Client: What surface does my nanobody cover on this Rhizobium/Agrobacterium DUF6894 domain-containing protein?

Target: MPSYYFHVRSSGLRYDDKEGSELKNNDAALSEAEMSAREVSADRLRRGLPNDEALFEVQDASGSLVGTVPFPRMSG

Starting binder: QVQLVETGGGLVQAGGSLRLSCAASGSDSMIFTTGWFRQAPGKEREFVATINLIFGRTYYADSVKGRFTISRDNGKNMVYLQMHSLKPEDTAIYYCAAARGLDPTDAGDFDYWGQGTQVTVSS

This is the structural model for those sequences.
């Protein structure tokens, strides 16, 4: 299965996903990113953390951009 | 600012089991990795296990694979290290650590550290 990388950008900083995940195709990678972004924002809410703006930059193994997925706002 | 508090350390006979817990509190929204390190007297602090809080990926030092399991508690700020088949060479102070970013395994990449909990394994 192809590898995809879910780099995180926030406030001008980038945190590289060095290990990546093996997923079926680009659509599966974007779906994984959407699910994970939602879970991170839910975690922040449960833990009382700020919901800072952040997004995934999803890349394939060649480094090509597959898409970007923002972390959703989860305000109460 | 993140505080990490370890619990669950103690004295156990070889072959026994312990579960360490790490409670995190604070306000750093960019903590994406939590892990455990250990330090025996006269030795450098060594990597034990990490869990990626975004994707749930886990990594283990070779010396503990198959015996230790790292996990987290969804909905609470808790990370656990379940230790089985303990050996005298597992005797150490165990530290919980948290990092901004993804997948670090070097102690120098961790931003927050707990005070440690002693694990002693007798023969």
């Amino acid at each position: 299965m192809p590898s995809y990388y879910f780099h995180v950008r926030s406030s001008g900083l980038r945190y590289d996903d060095k290990e990546g995940s093996e997923l079926k195709n680009n659509d599966a990678a974007l779906s994984e990113a959407e699910m994970s972004a939602r879970e991170v924002s839910a975690d922040r809410l449960r833990r009382g953390l700020p919901n800072d703006e952040a997004l995934f930059e999803v890349q394939d193994a060649s480094g090509s951009l597959v898409g970007t997925v923002p972390f959703p706002r989860m305000s109460g | 600012q993140v505080q990490l508090v370890e619990t669950g350390g103690g004295l156990v006979q070889a072959g026994g089991s312990l579960r360490l817990s790490c409670a995190a509190s604070g306000s750093d929204s960019m903590i994406f990795t939590t892990g455990w390190f250990r330090q025996a007297p006269g030795k450098e602090r060594e990597f034990v296990a990490t869990i990626n809080l975004i994707f749930g990926r886990t990594y283990y030092a070779d010396s503990v694979k198959g015996r230790f399991t790292i996990s987290r508690d969804n909905g609470k700020n808790m990370v656990y290290l379940q230790m089985h088949s303990l050996k005298p060479e597992d005797t150490a102070i165990y530290y919980c650590a948290a990092a901004r970013g993804l997948d670090p395994t070097d102690a120098g990449d961790f931003d927050y550290w707990g005070q440690g909990t002693q694990v002693t394994v007798s023969s």

Consultant: It covers hydrophobic strand residues, an arginine-bearing helix and nearby acidic loops. Every structure and outcome here is computed, with no binding measurements behind it. Numbering is sequential along each chain, not an antibody scheme. Each variant is compared with the template, the best design so far.

Client: After D28L and R57H, does the binder attach better?

Consultant: No, it is predicted to attach far less well, with no reliable placement. Binder D28 in CDR1 only grazes target L49, but R57 in CDR2 forms a salt bridge with target D17 and hydrogen bonds to G20 and S21. Shorter, mostly neutral histidine probably cannot replace it.

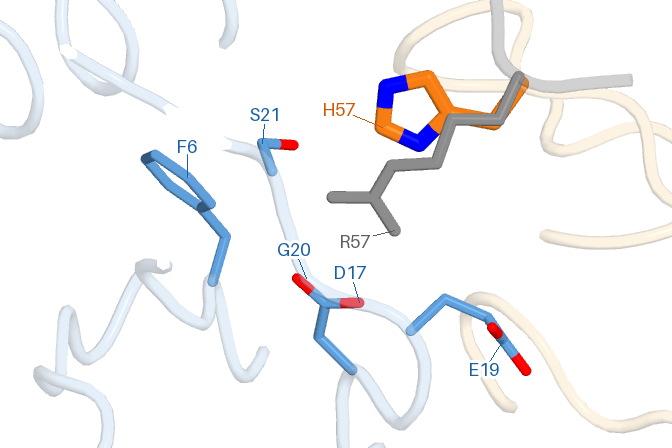
R57H near target D17, G20 and S21, with the old side chain gray, the new orange and target residues blue. In every panel, a dashed line is a polar contact in that particular model; the text follows the consensus of the predictions, so the two can differ.

Client: Would swapping the template for the I54V, R100Q, G108S variant improve it?

Consultant: No, a large predicted setback, leaving the binding mode uncertain. Binder I54 in CDR2 rests against target V40 and F56, which smaller valine may struggle to span. In CDR3, R100 only brushes target Y15, and G108 has no lasting contact.

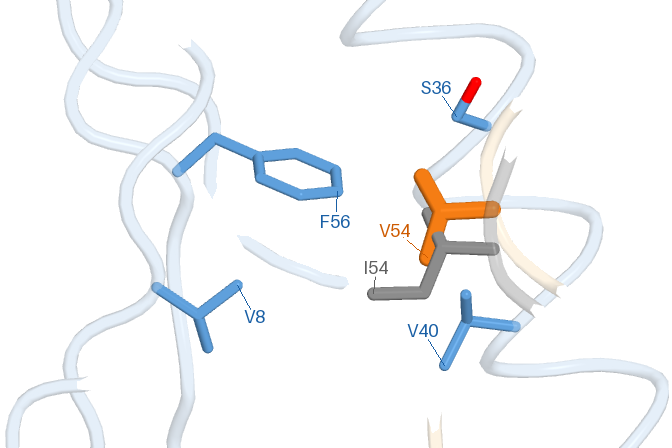
I54V beside target V40 and F56.

Client: Are S29R and R57P worth it?

Consultant: Probably not; predicted binding falls sharply, and no convincing complex forms. Binder S29 in CDR1 hydrogen-bonds to target R44 and D52, so arginine would bring positive charge beside R44. Proline removes the charged group that binder R57 offers target D17.

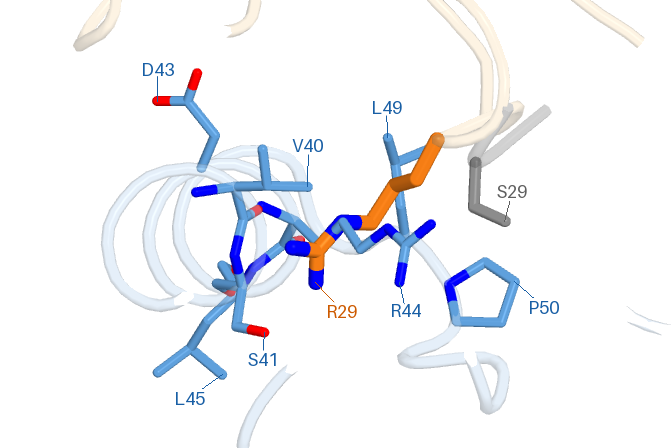
S29R, overlaid on the earlier design's pose, near target R44 and P50.

Client: Could R57M and D103E boost binding?

Consultant: No, they likely reduce it greatly, with no dependable pose. Methionine is long but cannot make arginine's salt bridge. At binder 103 in CDR3, glutamate retains a negative charge that already lies near target D17.

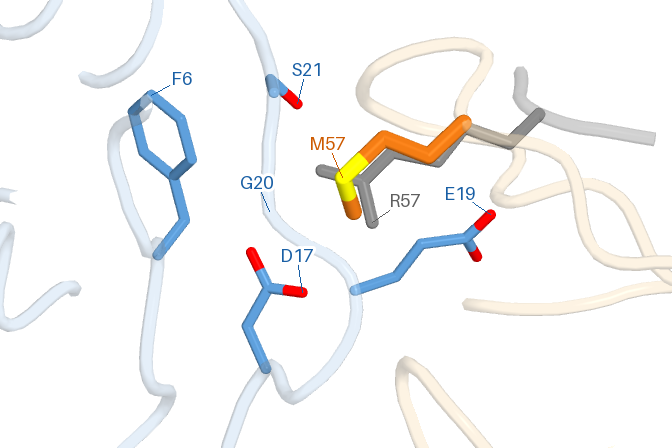
R57M near target D17, G20 and S21.

Client: What is the impact of I54Q and Y59F?

Consultant: Strongly negative, most likely; the binder finds no settled position. Glutamine puts a polar amide where isoleucine meets hydrophobic target V40 and F56, a plausible cost. Binder Y59 in CDR2, lying against target E19, also loses its hydroxyl.

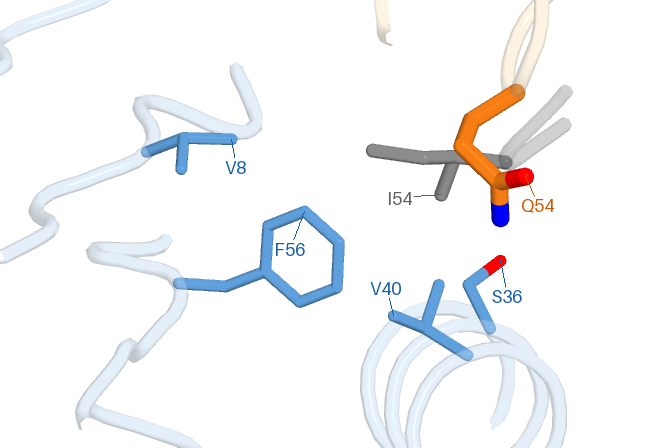
I54Q beside target V40 and F56.

Client: Does it attach better with T34A and T58L?

Consultant: Yes, it is predicted to attach better, and this becomes the template. Neither position, in CDR1 and CDR2 respectively, steadily touches the target before or after. Binder F32 now meets target V8, and binder F55 meets target E32, suggesting an indirect effect on how the loops sit.

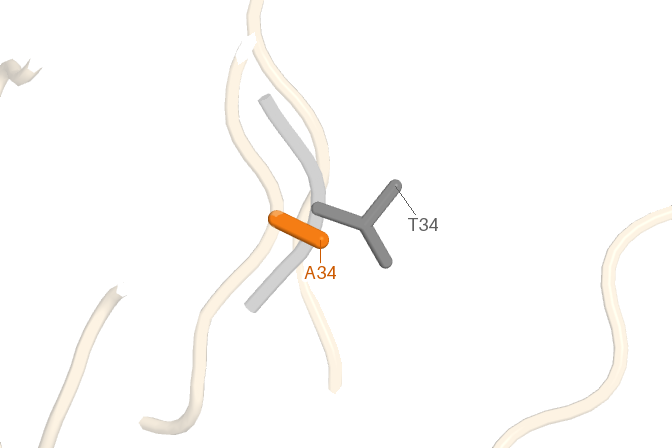
T34A, with no target residue near enough to draw.

Client: Would the S29E, D106E variant improve on the template?

Consultant: No, a large setback is expected. Binder E29 keeps the backbone hydrogen bond to target R44 but loses serine's packing there and its bond to D52. Position 106 in CDR3 stays off the target. Neither edit can be singled out.

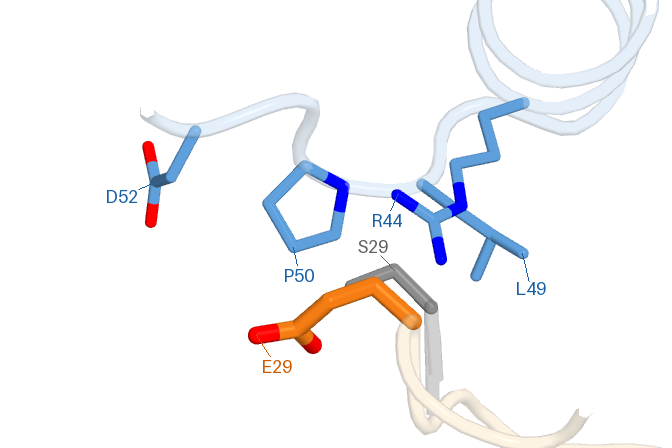
S29E near target R44 and D52.

Client: Are F32Y, L102I and D103G worth trying?

Consultant: Probably not; predicted binding drops steeply. Binder Y32 in CDR1 keeps target V8 and adds a hydrogen bond to R44. In CDR3, I102 keeps target D17 and gains backbone bonds to D16 and K18, while G103 sheds the charge near D17 but loosens from E19. New salt bridges appear elsewhere too, so the contacts don't explain the drop.

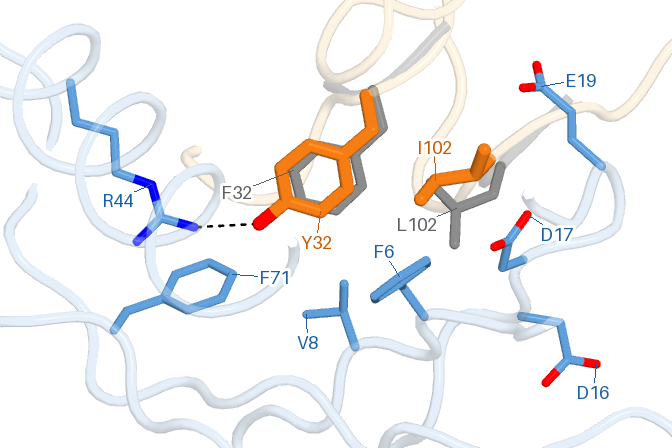
L102I and F32Y near target V8, D17 and R44.

Client: Could D28G, S29F and L102I strengthen binding?

Consultant: No, they likely weaken it greatly, and no trustworthy pose emerges. Phenylalanine cannot make serine's side-chain hydrogen bond, glycine may loosen CDR1, and isoleucine changes the shape resting on target D17. Any could contribute.

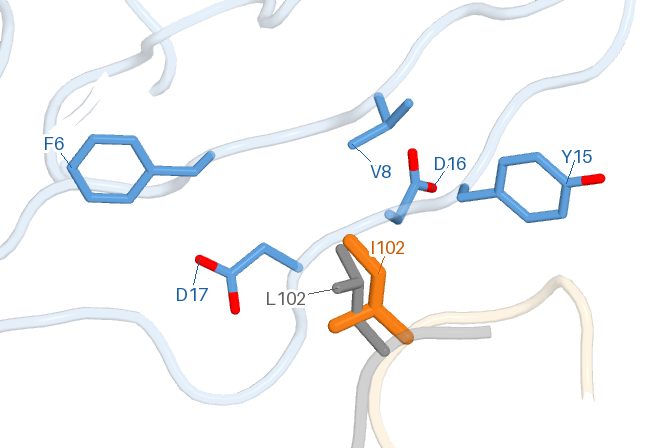
L102I near target V8 and D17.

Client: How would you describe the impact of D28E and L102G?

Consultant: Very negative, most likely, with the placement unresolved. Binder 28 merely lengthens its acidic side chain, whereas glycine removes the leucine side chain lying against target D17 and may make CDR3 floppier.

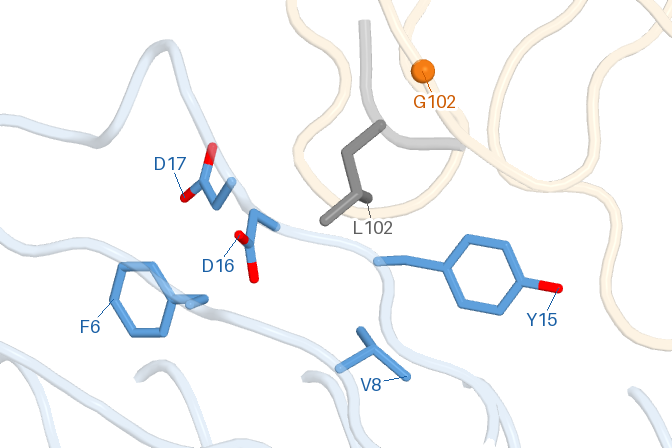
L102G, overlaid on the earlier design's pose, near target V8 and D17.

Client: After T105R and D109E, does it attach better?

Consultant: Yes, predicted attachment improves, making this the template. Neither CDR3 position had steady contact. Binder R105 now forms a salt bridge with target E19, a natural match for that acidic loop, while E109 still has no partner. The bridge may help, but the edits come together.

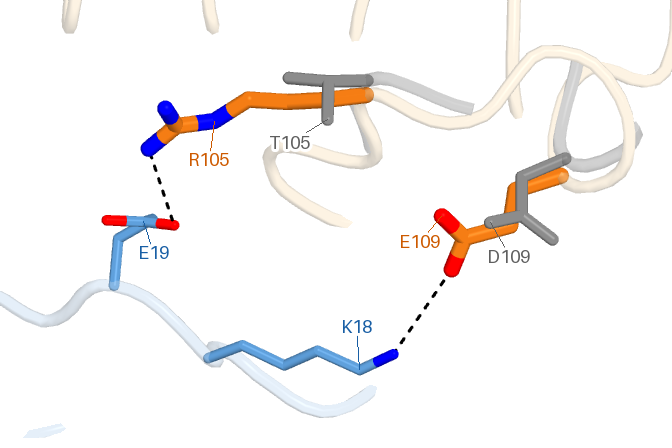
T105R and D109E with target K18 and E19.

Client: Would switching to I54V, F55Y and R57D be an improvement?

Consultant: No, a major predicted setback, without a credible complex. Valine trims the contact surface facing target V40 and F56. Tyrosine adds a hydroxyl where binder F55 nestles against target F6 and F56. Aspartate would face target D17 with like charge.

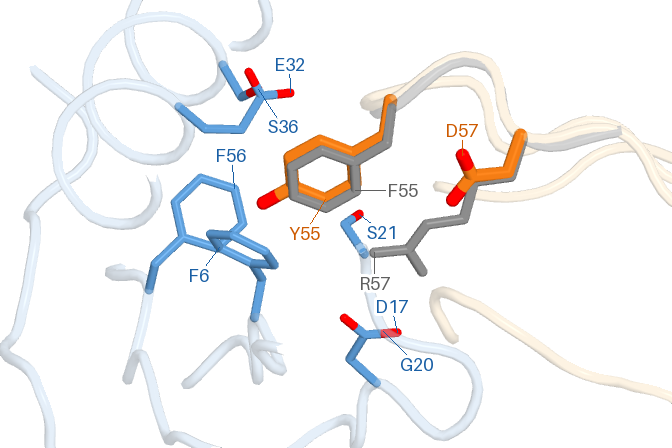
F55Y and R57D, overlaid on the earlier design's pose, near target F6, D17 and F56.

Client: Are F55V and D103Y worth it?

Consultant: Probably not; binding is predicted to fall a long way, and the pose becomes doubtful. Valine may be too short to reach target F6 and F56. Tyrosine removes a like charge near target D17 but adds bulk beside E19.

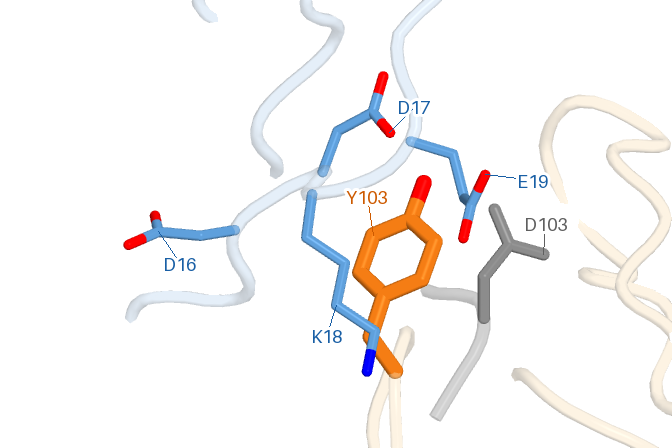
D103Y near target D17 and E19.

Client: Could S29N and R105Q boost binding?

Consultant: No, it likely stays level, so the template stands. Binder N29 keeps target R44, trades the D52 hydrogen bond for one to P50's backbone, and touches L49. Q105 loses the salt bridge to target E19. Either the changes offset each other or neither matters much.

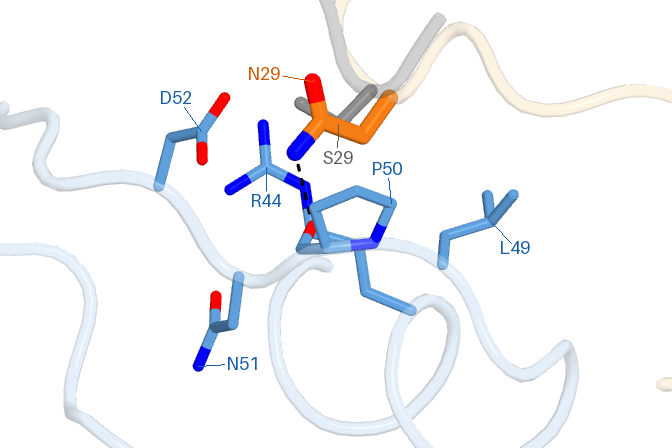
S29N near target R44, L49, P50 and D52.

Client: What impact do I54V and Y59R have?

Consultant: Strongly negative, most likely. Binder V54 keeps target V40 but loses F56, consistent with a side chain that is too small. R59 only skims target E19 despite the opposite charge, and binder R105 loses its bridge there. Both sites may contribute.

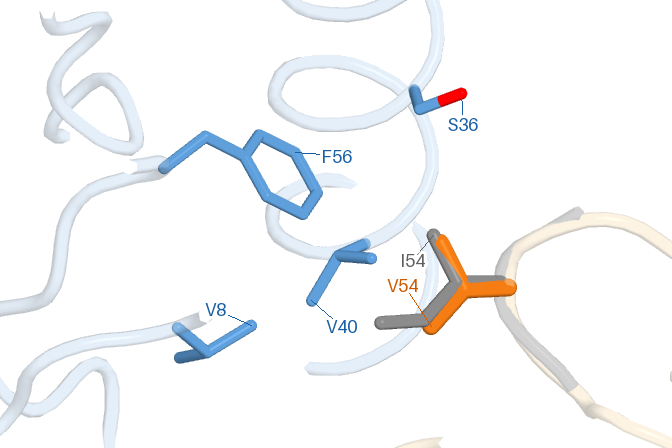
I54V beside target V40 and F56.

Client: Does the binder attach better with S29E, F55L and A99V?

Consultant: Yes, far better in the prediction, and this becomes the template. Binder L55 keeps target F6 and F56 while releasing polar E32 and S36, so leucine seems sufficient here. V99 in CDR3, like the alanine, has no steady contact. E29 largely leaves target R44, but binder D28 takes over the backbone hydrogen bond and meets P50, while binder M30 moves from target S10 and Y15 to R44. S29E also appeared in a much poorer variant, so context may matter; no single edit earns the credit.

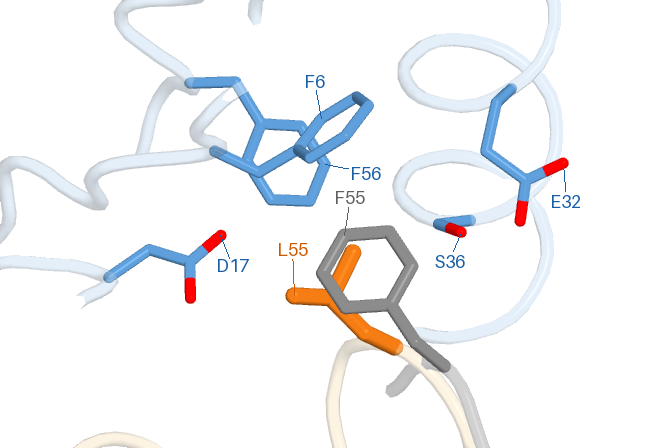
F55L beside target F6 and F56.

Client: Would the G101K, L102D variant improve on the template?

Consultant: No, a large predicted setback. Binder K101 in CDR3 only grazes target Y15, as glycine did. D102 loses leucine's contacts with target V8 and D17; an acid plausibly suits neither a hydrophobic neighbor nor another acid. Binder M30, I54 and R100 also lose contacts.

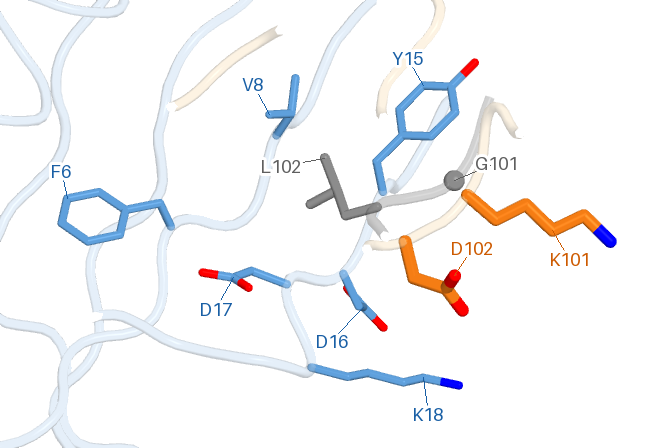
L102D and G101K near target V8, Y15 and D17.

Client: Which design is best overall?

Consultant: The one carrying S29E, T34A, F55L, T58L, A99V, T105R and D109E. Its modelled interface is confident, and its predicted binding is far better than the start's.

Final binder: QVQLVETGGGLVQAGGSLRLSCAASGSDEMIFTAGWFRQAPGKEREFVATINLILGRLYYADSVKGRFTISRDNGKNMVYLQMHSLKPEDTAIYYCAAVRGLDPRDAGEFDYWGQGTQVTVSS

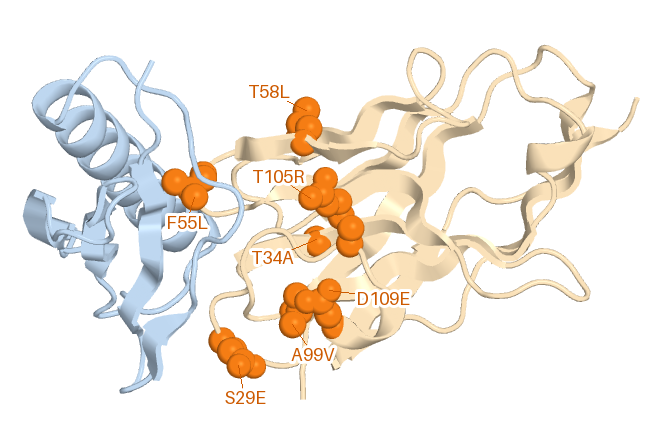
The final complex, with the target pale blue, the binder pale orange and side chains differing from the start as orange spheres.

Client: What does this target want from a binder?

Consultant: The predictions favor hydrophobic side chains over its strands: binder I54 against target V40, F56 and F71, L55 against F6 and F56, and F32 and L102 against V8.

At the acidic loop, they favor binder R57 pairing with target D17 and hydrogen-bonding to G20 and S21, with Y59 against E19. Binder R105 also pairs with E19 but appears replaceable. Along the helix, binder D28's backbone and M30 engage target R44, while framework R72 and N77 meet target D43 and R47, though those two positions are never varied.

They disfavor replacing binder R57 or L102, or making I54 smaller or polar. Every such variant fares much worse, although each carries other edits, so these are inferences. Extra contacts alone do not ensure better predicted binding.